# Shaping a helical minibinder against a phage-related protein

The target was a phage-related protein from Bacillota. Its binding site combined a largely hydrophobic helical surface, bordered by acidic side chains, with an adjoining loop. The binder was a three-helix miniprotein of 77 residues.

Target sequence: MNVLERLKVELSHKDYFTDDEYTMYLTENSLNATDIYDKATMQRNLLLTVIDILGALSNDVDMMRKVEDTTANMSISECAKYLEQRIERIKDKIATLPDPDDTGEDSNVFMLFTSDR

Starting binder sequence: SEEERNRRESEAYIELFLDIIAASAMFKRHGAPDELLQKVEELEEMLKSGKASIEEIRRMLRNIQRQFYRELRARKQ

Predicted starting complex, target first:
């Protein structure tokens, strides 16, 4: 499956944005929509793309909150919380993935918690 | 069982509400006709008032989104 199709799977095939808009978000994260998706090299940037898209939705939810009355604000606040939780889970996942730019050129040295005690 | 049904509907409610917000935002970004914007606002009110089932509102939203994509293609001719 190509990268654009894979992005749509991550978004549960929701029509949040047009294909052209999704392609722009992918390009901003160094991905080409028509490339064959390769998890080993592309997953980190794909998940960053999902975060950018969910962040854009969060802005839309925030704008709706500013114009709605008190009763609608409870449901809209639940939408905002839902998006924040999705974004945080994805950020936690990304933190466990290797950064492709750190592939051993500078002796991939991680500072361990206990190394300087 | 009524408690289970209410819980499932609440979860589905929030997801559908987000889908409606996203559709409204997309239509505004692309300059959709006021008719389409009005239809999405009516769906939001139907969802908030409970006048229609979640399934019925999802079908109506899908139809409105199809109309939007037809309008968008027609403009690019």
């Amino acid at each position: 499956m190509n990268v654009l199709e894979r992005l749509k799977v991550e978004l549960s095939h929701k029509d949040y944005f047009t294909d052209d808009e999704y392609t722009m978000y992918l390009t901003e994260n160094s991905l080409n929509a028509t490339d064959i998706y390769d998890k080993a090299t592309m997953q980190r940037n794909l998940l960053l793309t999902v975060i950018d898209i969910l962040g854009a939705l969060s802005n839309d939810v925030d704008m709706m909150r500013k114009v709605e009355d008190t009763t609608a604000n409870m449901s809209i606040s639940e939408c905002a919380k839902y998006l924040e939780q999705r974004i945080e889970r994805i950020k936690d996942k990304i933190a466990t993935l290797p950064d492709p730019d750190d592939t051993g050129e500078d002796s991939n040295v991680f500072m361990l918690f206990t190394s300087d005690r | 069982s009524e408690e289970e049904r209410n819980r499932r509907e609440s979860e589905a409610y929030i997801e559908l509400f987000l889908d409606i917000i996203a559709a409204s935002a997309m239509f505004k970004r692309h300059g959709a006709p006021d008719e389409l914007l009005q239809k999405v606002e009516e769906l939001e009110e139907m969802l908030k008032s409970g006048k229609a089932s979640i399934e019925e509102i999802r079908r109506m939203l899908r139809n409105i989104q199809r109309q939007f994509y037809r309008e968008l293609r027609a403009r690019k001719q």

All structures and binding outcomes described here came from computer modelling, and none was measured.

At the start, the binder's first helix made most of the contacts. Its Ile14, Phe17, Leu18 and Ile21 lay against a surface that included target Val61, Met64, Ile76, Cys79, Tyr82 and Leu83. Farther along, binder Asp19, Ala22, Met26, Arg29 and His30 met the target loop running from Lys14 to Thr18. Each variant was built on the current lead, meaning the best design up to that point, and compared with it.

## The acidic border of the site

S10R with K48Q was a predicted gain for binding. Binder Ser10 had made no steady contact, whereas the longer, positively charged arginine formed a salt bridge with target Glu78. On the second helix, Gln48 gave up the lysine's salt bridge with target Glu68 and only grazed Thr71 and Ala72. The new ion pair may have outweighed the old one, but the two effects could not be separated. Both changes were carried forward.

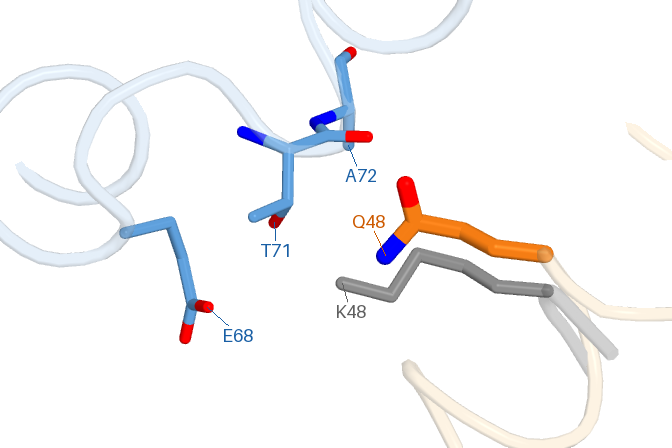
K48Q beside target Glu68, Thr71 and Ala72, with the old side chain gray, the new one orange and target residues blue, as in all the close-ups. Dashes in these pictures mark polar contacts in a single prediction; the text follows the consensus of the predictions, so the two can differ.

When H30N and E44L were applied, the modelled interaction strengthened. Binder Asn30 preserved the histidine's hydrogen bond to target Glu21, though it no longer rested against Thr18. Binder Glu44 had sat near target Glu68, placing like charges together, while the neutral leucine just brushed Met64. Relief of that repulsion was a plausible contributor. This variant became the current lead.

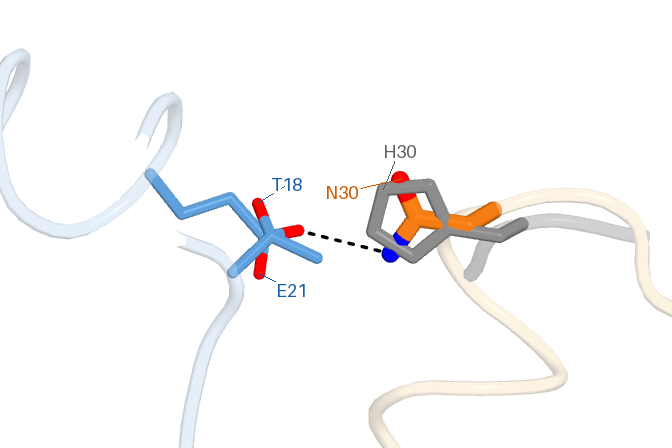
H30N with target Thr18 and Glu21.

Binding was evaluated for I14H with F68H, which hurt it badly in the prediction. Binder Ile14 had packed against target Ser75, Glu78 and Cys79. Histidine gained a hydrogen bond to Glu78 but lost Cys79, and the nearby salt bridge from binder Arg10 disappeared. On the third helix, His68 lost the phenylalanine's contact with target Thr18. A new hydrogen bond apparently could not repay the lost contacts, and the variant was set aside.

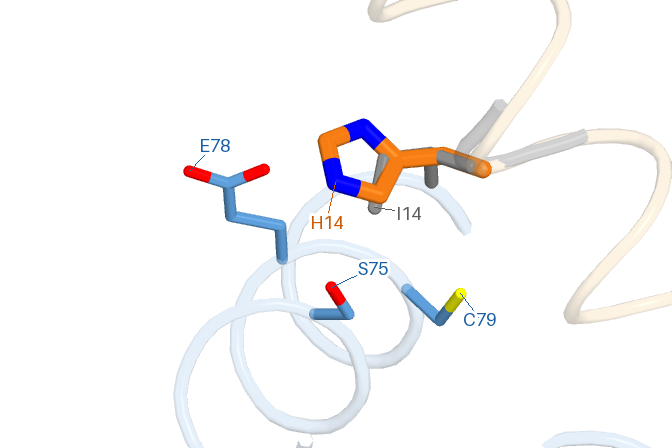
I14H with target Ser75, Glu78 and Cys79.

## The target loop and the flanking charges

D19M with S24Y was a predicted loss for binding. Binder Met19 still lay against target Lys14 but could not reproduce the aspartate's salt bridge. Binder Glu15 also let go of that lysine, and Arg29 lost its hydrogen bond to the backbone of target Tyr16. Tyr24 reached target Met64, where serine had made no steady contact, and Leu18 picked up target Tyr16. The added packing seemed a poor exchange for the polar hold on the loop.

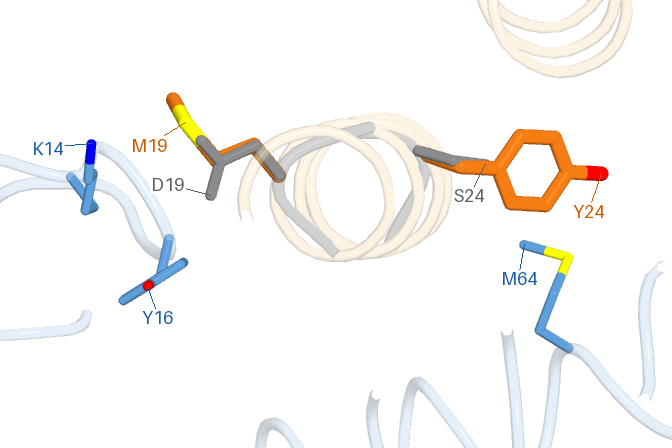
D19M and S24Y with target Lys14, Tyr16 and Met64.

With R29M and Y69W applied, predicted binding weakened sharply, and the model could not place the binder with confidence. Binder Arg29 had formed salt bridges with target Glu21 and Asp60, hydrogen-bonded to the Tyr16 backbone and leaned on Phe17. Methionine offered a long chain without the charge or hydrogen-bond donors, which was a likely problem. However, binder Tyr69 had packed against target Asp15, and the bulkier tryptophan could also have interfered.

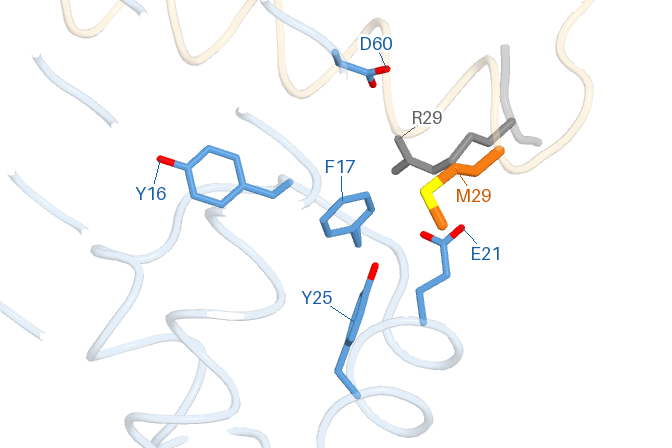
R29M with target Tyr16, Phe17, Glu21 and Asp60.

Evaluation of Q48R with Q65S indicated that the pair would hurt binding. Binder Arg48 exchanged a glancing touch on target Ala72 for a salt bridge with Glu68, like that of the original lysine. Ser65 grazed target Asp15 as the glutamine had, and binder Leu18 lost target Leu57. These contacts did not clearly explain the decline, but restoring the Glu68 bridge was not enough to improve the design.

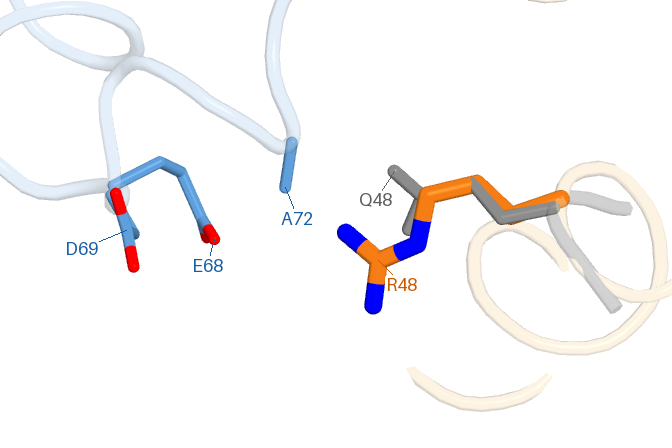
Q48R with target Glu68, Asp69 and Ala72.

R10E with Q65R was roughly binding-neutral in the model. Binder Glu10 lost the arginine's salt bridge with target Glu78, while Arg65 settled against target Asp15, which glutamine had scarcely reached. Around target Lys14, both the attraction to binder Glu15 and the repulsion from Arg58 vanished. Either gains and losses cancelled or the Glu78 bridge mattered only modestly. The current lead was retained.

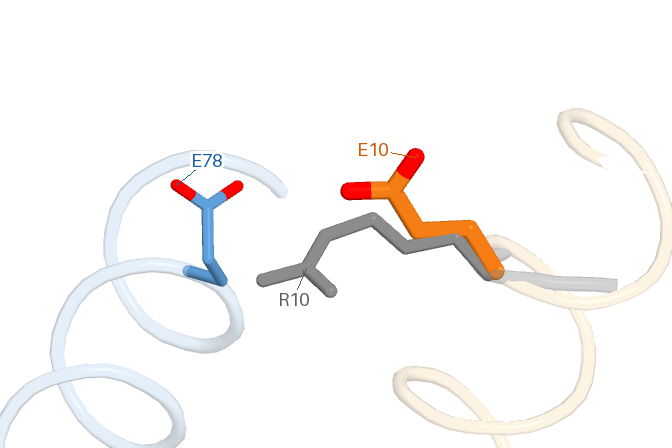
R10E with target Glu78.

When Y13V and R29H were applied, binding was expected to weaken greatly, and no reliable arrangement of the complex emerged. Binder Tyr13 had only skimmed target Ser75. Histidine, shorter than arginine and mostly uncharged, was poorly suited to linking target Glu21 and Asp60 from position 29. That offered a reasonable explanation, although removal of the tyrosine ring might have contributed too.

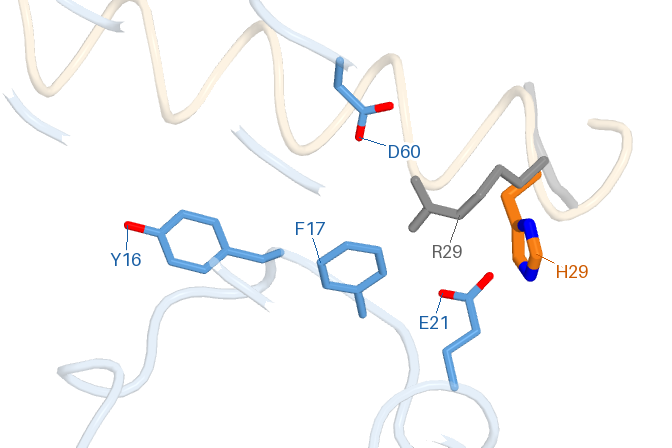
R29H, laid onto the earlier design's pose, with target Tyr16, Phe17, Glu21 and Asp60.

Binding was assessed for R29K with R58K, which did it severe predicted harm. Binder Lys29 kept the salt bridge with target Glu21 but lost Asp60, Phe17 and the Tyr16 backbone. The links from binder Asn30 to target Glu21 and from binder Glu15 to target Lys14 also broke. Lys58 made no steady contact, ending the arginine's unfavorable approach to Lys14. Since both changes preserved charge, geometry probably mattered: arginine's broad guanidinium group can engage several partners in ways that lysine's single amine cannot.

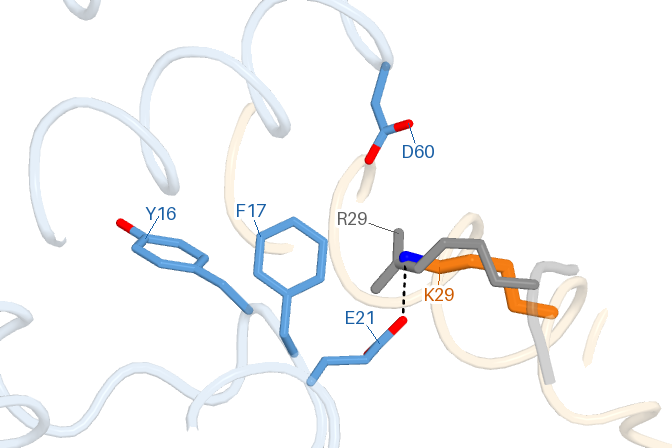
R29K with target Tyr16, Phe17, Glu21 and Asp60.

D19A with R58S was a computed loss for binding. Ser58 removed a positive charge near target Lys14, but Ala19 abandoned both the aspartate's packing and its salt bridge with that lysine. Binder Glu15 shifted from Lys14 to target Tyr82, and Leu18 lost target Leu57. As with D19M, the result suggested that the acid at position 19 was worth keeping.

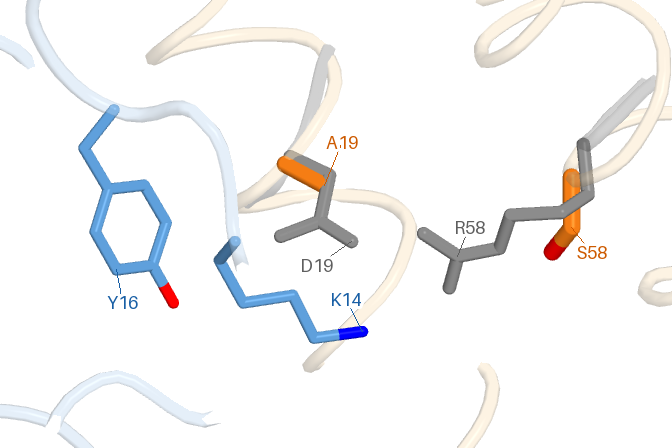
D19A and R58S with target Lys14 and Tyr16.

## The hydrophobic surface and its junction with the loop

Once Y13R and L18F were applied, the predicted interaction weakened greatly. Binder Arg13 lost the tyrosine's faint contact with target Ser75. Phe18 retained the leucine's contacts with target Leu57 and Leu83 but traded Tyr82 for Tyr16. Binder Met26 also gained Tyr16, while Ile14, Glu15 and Ile21 lost target Ser75, Lys14 and Val61, respectively. The larger ring may have unsettled the helix, though Y13R could equally have been responsible.

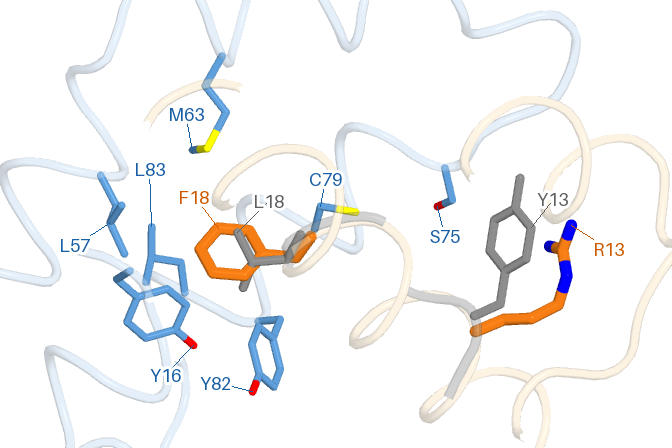
L18F and Y13R with target Tyr16, Leu57, Ser75, Tyr82 and Leu83.

Binding was evaluated for M26D with Q65Y, which hurt it severely in the model and left the binder's position uncertain. Binder Met26 had rested on target Phe17 and Thr18. Aspartate shortened that side chain and introduced a negative charge in the region of target Asp15 and Glu21, a probable mismatch. The effect of a large ring at position 65, where glutamine had just reached Asp15, remained unknown.

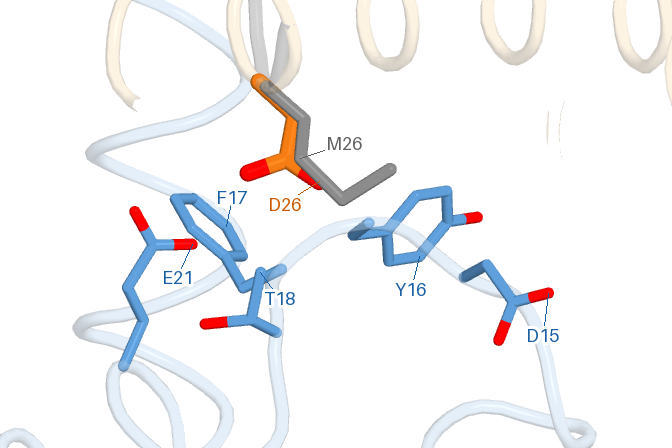
M26D, laid onto the earlier design's pose, with target Asp15, Tyr16, Phe17, Thr18 and Glu21.

Y13R with R58L was a large predicted loss for binding. Binder Arg13 grazed target Asn73 and Met74 instead of Ser75, and Leu58 made no steady contact. Binder Ile14 lost target Ser75 and Glu15 lost its bridge to target Lys14, although Leu44 and Gln48 drew closer to target Met64 and Ala72. These shifts hardly accounted for so steep a decline. Every variant replacing Tyr13 had fared very poorly, perhaps because the ring supported the binder's own structure, but it was never changed alone.

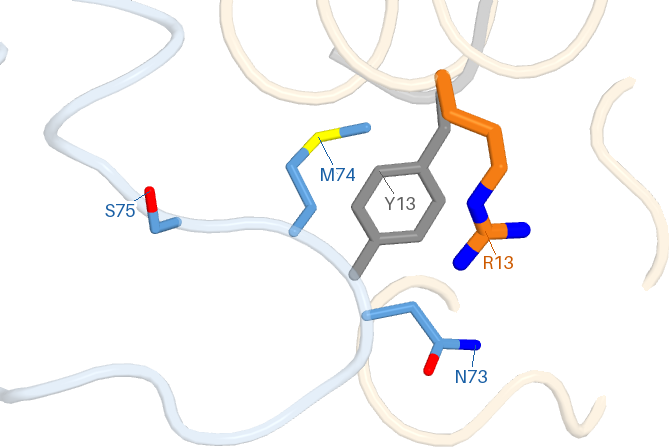
Y13R with target Asn73, Met74 and Ser75.

When R10L and A22N were applied, binding was expected to fall steeply, and the model found no dependable placement. Leucine could not form binder Arg10's salt bridge with target Glu78, yet the R10E variant had tolerated that loss. Suspicion therefore fell more on position 22, where alanine had fitted against target Tyr16. A larger, polar asparagine may have crowded that spot.

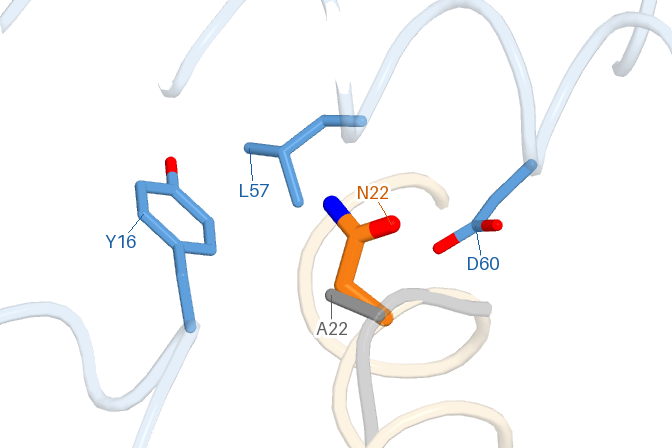
A22N with target Tyr16, Leu57 and Asp60.

Evaluation of F17M with D19A predicted harm to binding. Binder Met17 touched target Ser75, Ile76 and Cys79, just as phenylalanine had, while Ala19 again released target Lys14. Binder Ile14 moved from target Ser75 to Tyr82 and Leu44 gained target Met64, but Glu15 lost its packing on Lys14 and Arg29 its backbone hydrogen bond. A looser grip on the loop was consistent with the other variants at position 19.

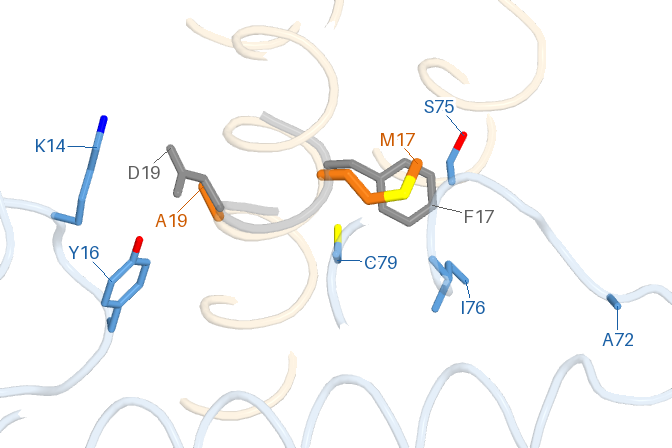
F17M and D19A with target Lys14, Tyr16, Ser75, Ile76 and Cys79.

A25Y with F68G was a modelled loss for binding. Binder Tyr25 kept the alanine's contact with target Asp60 and extended to Met63, but Gly68 lost the phenylalanine's contact with target Thr18. Packing of binder Glu15 on target Lys14 and of Leu18 on target Leu57 also disappeared. Glycine tends to destabilize helices, and both variants lacking Phe68 had fared worse, although crowding by the new tyrosine was possible too.

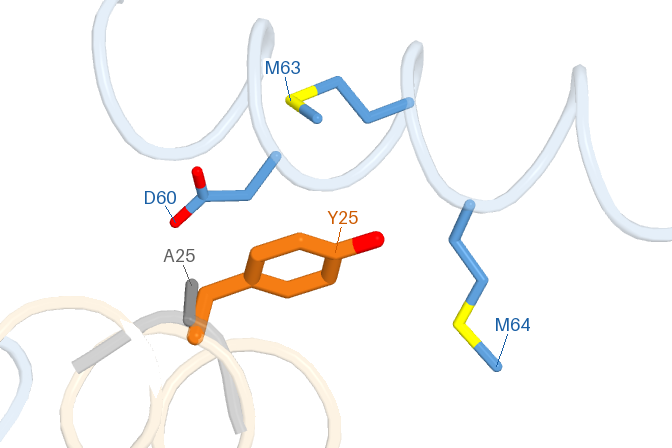
A25Y with target Asp60, Met63 and Met64.

With F17M and S49A applied, the computed interaction weakened. Binder position 49 made no steady contact as either serine or alanine, and Met17 again kept target Ser75, Ile76 and Cys79. The unchanged partners did not explain the outcome. With both F17M variants declining, one reasonable inference was that a rigid aromatic ring covered this patch better than a flexible chain.

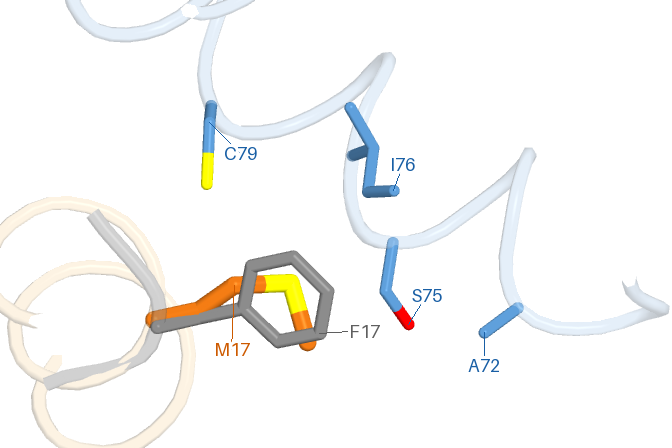
F17M with target Ala72, Ser75, Ile76 and Cys79.

Binding was evaluated for L18I with M26R, which helped it in the prediction. Binder Ile18 retained target Leu57, Tyr82 and Leu83 and added Cys79. Arg26 kept the methionine's packing on target Phe17 and Thr18, while adding packing and a salt bridge with Asp15 and hydrogen bonds to the backbones of Asp15 and Tyr16. Binder Ile14 and Glu15 left target Ser75 and Lys14 for Tyr82, with Glu15 forming a hydrogen bond there. Arginine seemed well matched to the loop, combining a long nonpolar stem with a charged, hydrogen-bonding tip, though either change could have driven the gain. Both were kept.

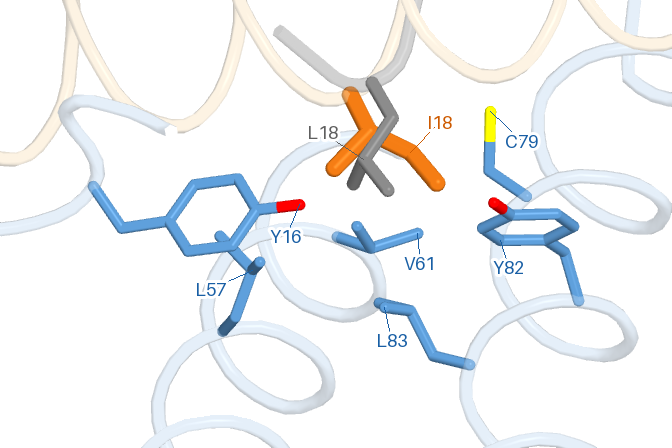
L18I with target Tyr16, Leu57, Val61, Cys79, Tyr82 and Leu83.

## The whole interface

The best design overall carried S10R, L18I, M26R, H30N, E44L and K48Q. Its predicted binding was far better than that of the starting design, and its interface was modelled with confidence.

Final binder sequence: SEEERNRREREAYIELFIDIIAASARFKRNGAPDELLQKVEELLEMLQSGKASIEEIRRMLRNIQRQFYRELRARKQ

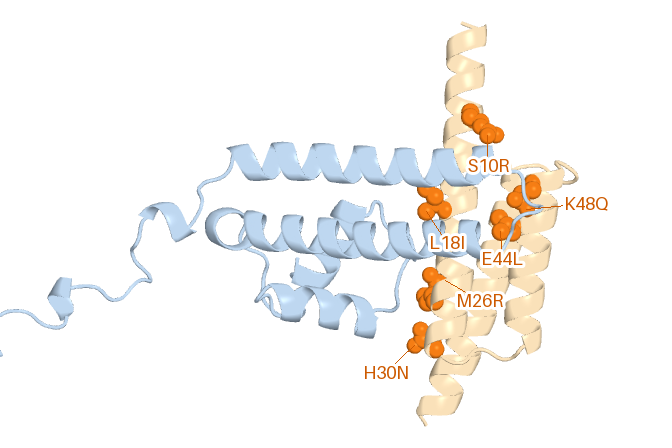
The final complex, with the target pale blue, the binder pale orange and side chains that differ from the start shown as orange spheres.

Because changes always came in pairs, the preferences at individual positions remained inferences. Along the target's helical surface, the predictions favored hydrophobic binder side chains: isoleucine at 14, 18 and 21, and phenylalanine at 17. Small alanines suited position 22 against target Tyr16 and position 25 against target Asp60.

Around the loop, the predictions favored closely matched polar groups. Binder Arg29 linked target Glu21 and Asp60, Arg26 engaged target Asp15 and the loop backbone, Asp19 paired with target Lys14, and Asn30 hydrogen-bonded to target Glu21. Binder Phe68 and Tyr69 supported this region from the third helix. At the edges, the favored design had neutral residues at 44 and 48, while Arg10 appeared more negotiable.

The predictions argued against replacing binder Arg29, even with lysine, removing the acid at 19, or placing an acid at 26. They also discouraged histidine at 14, methionine at 17, bulkier residues at 18, 22 or 25, and giving up the rings of Tyr13 or Phe68.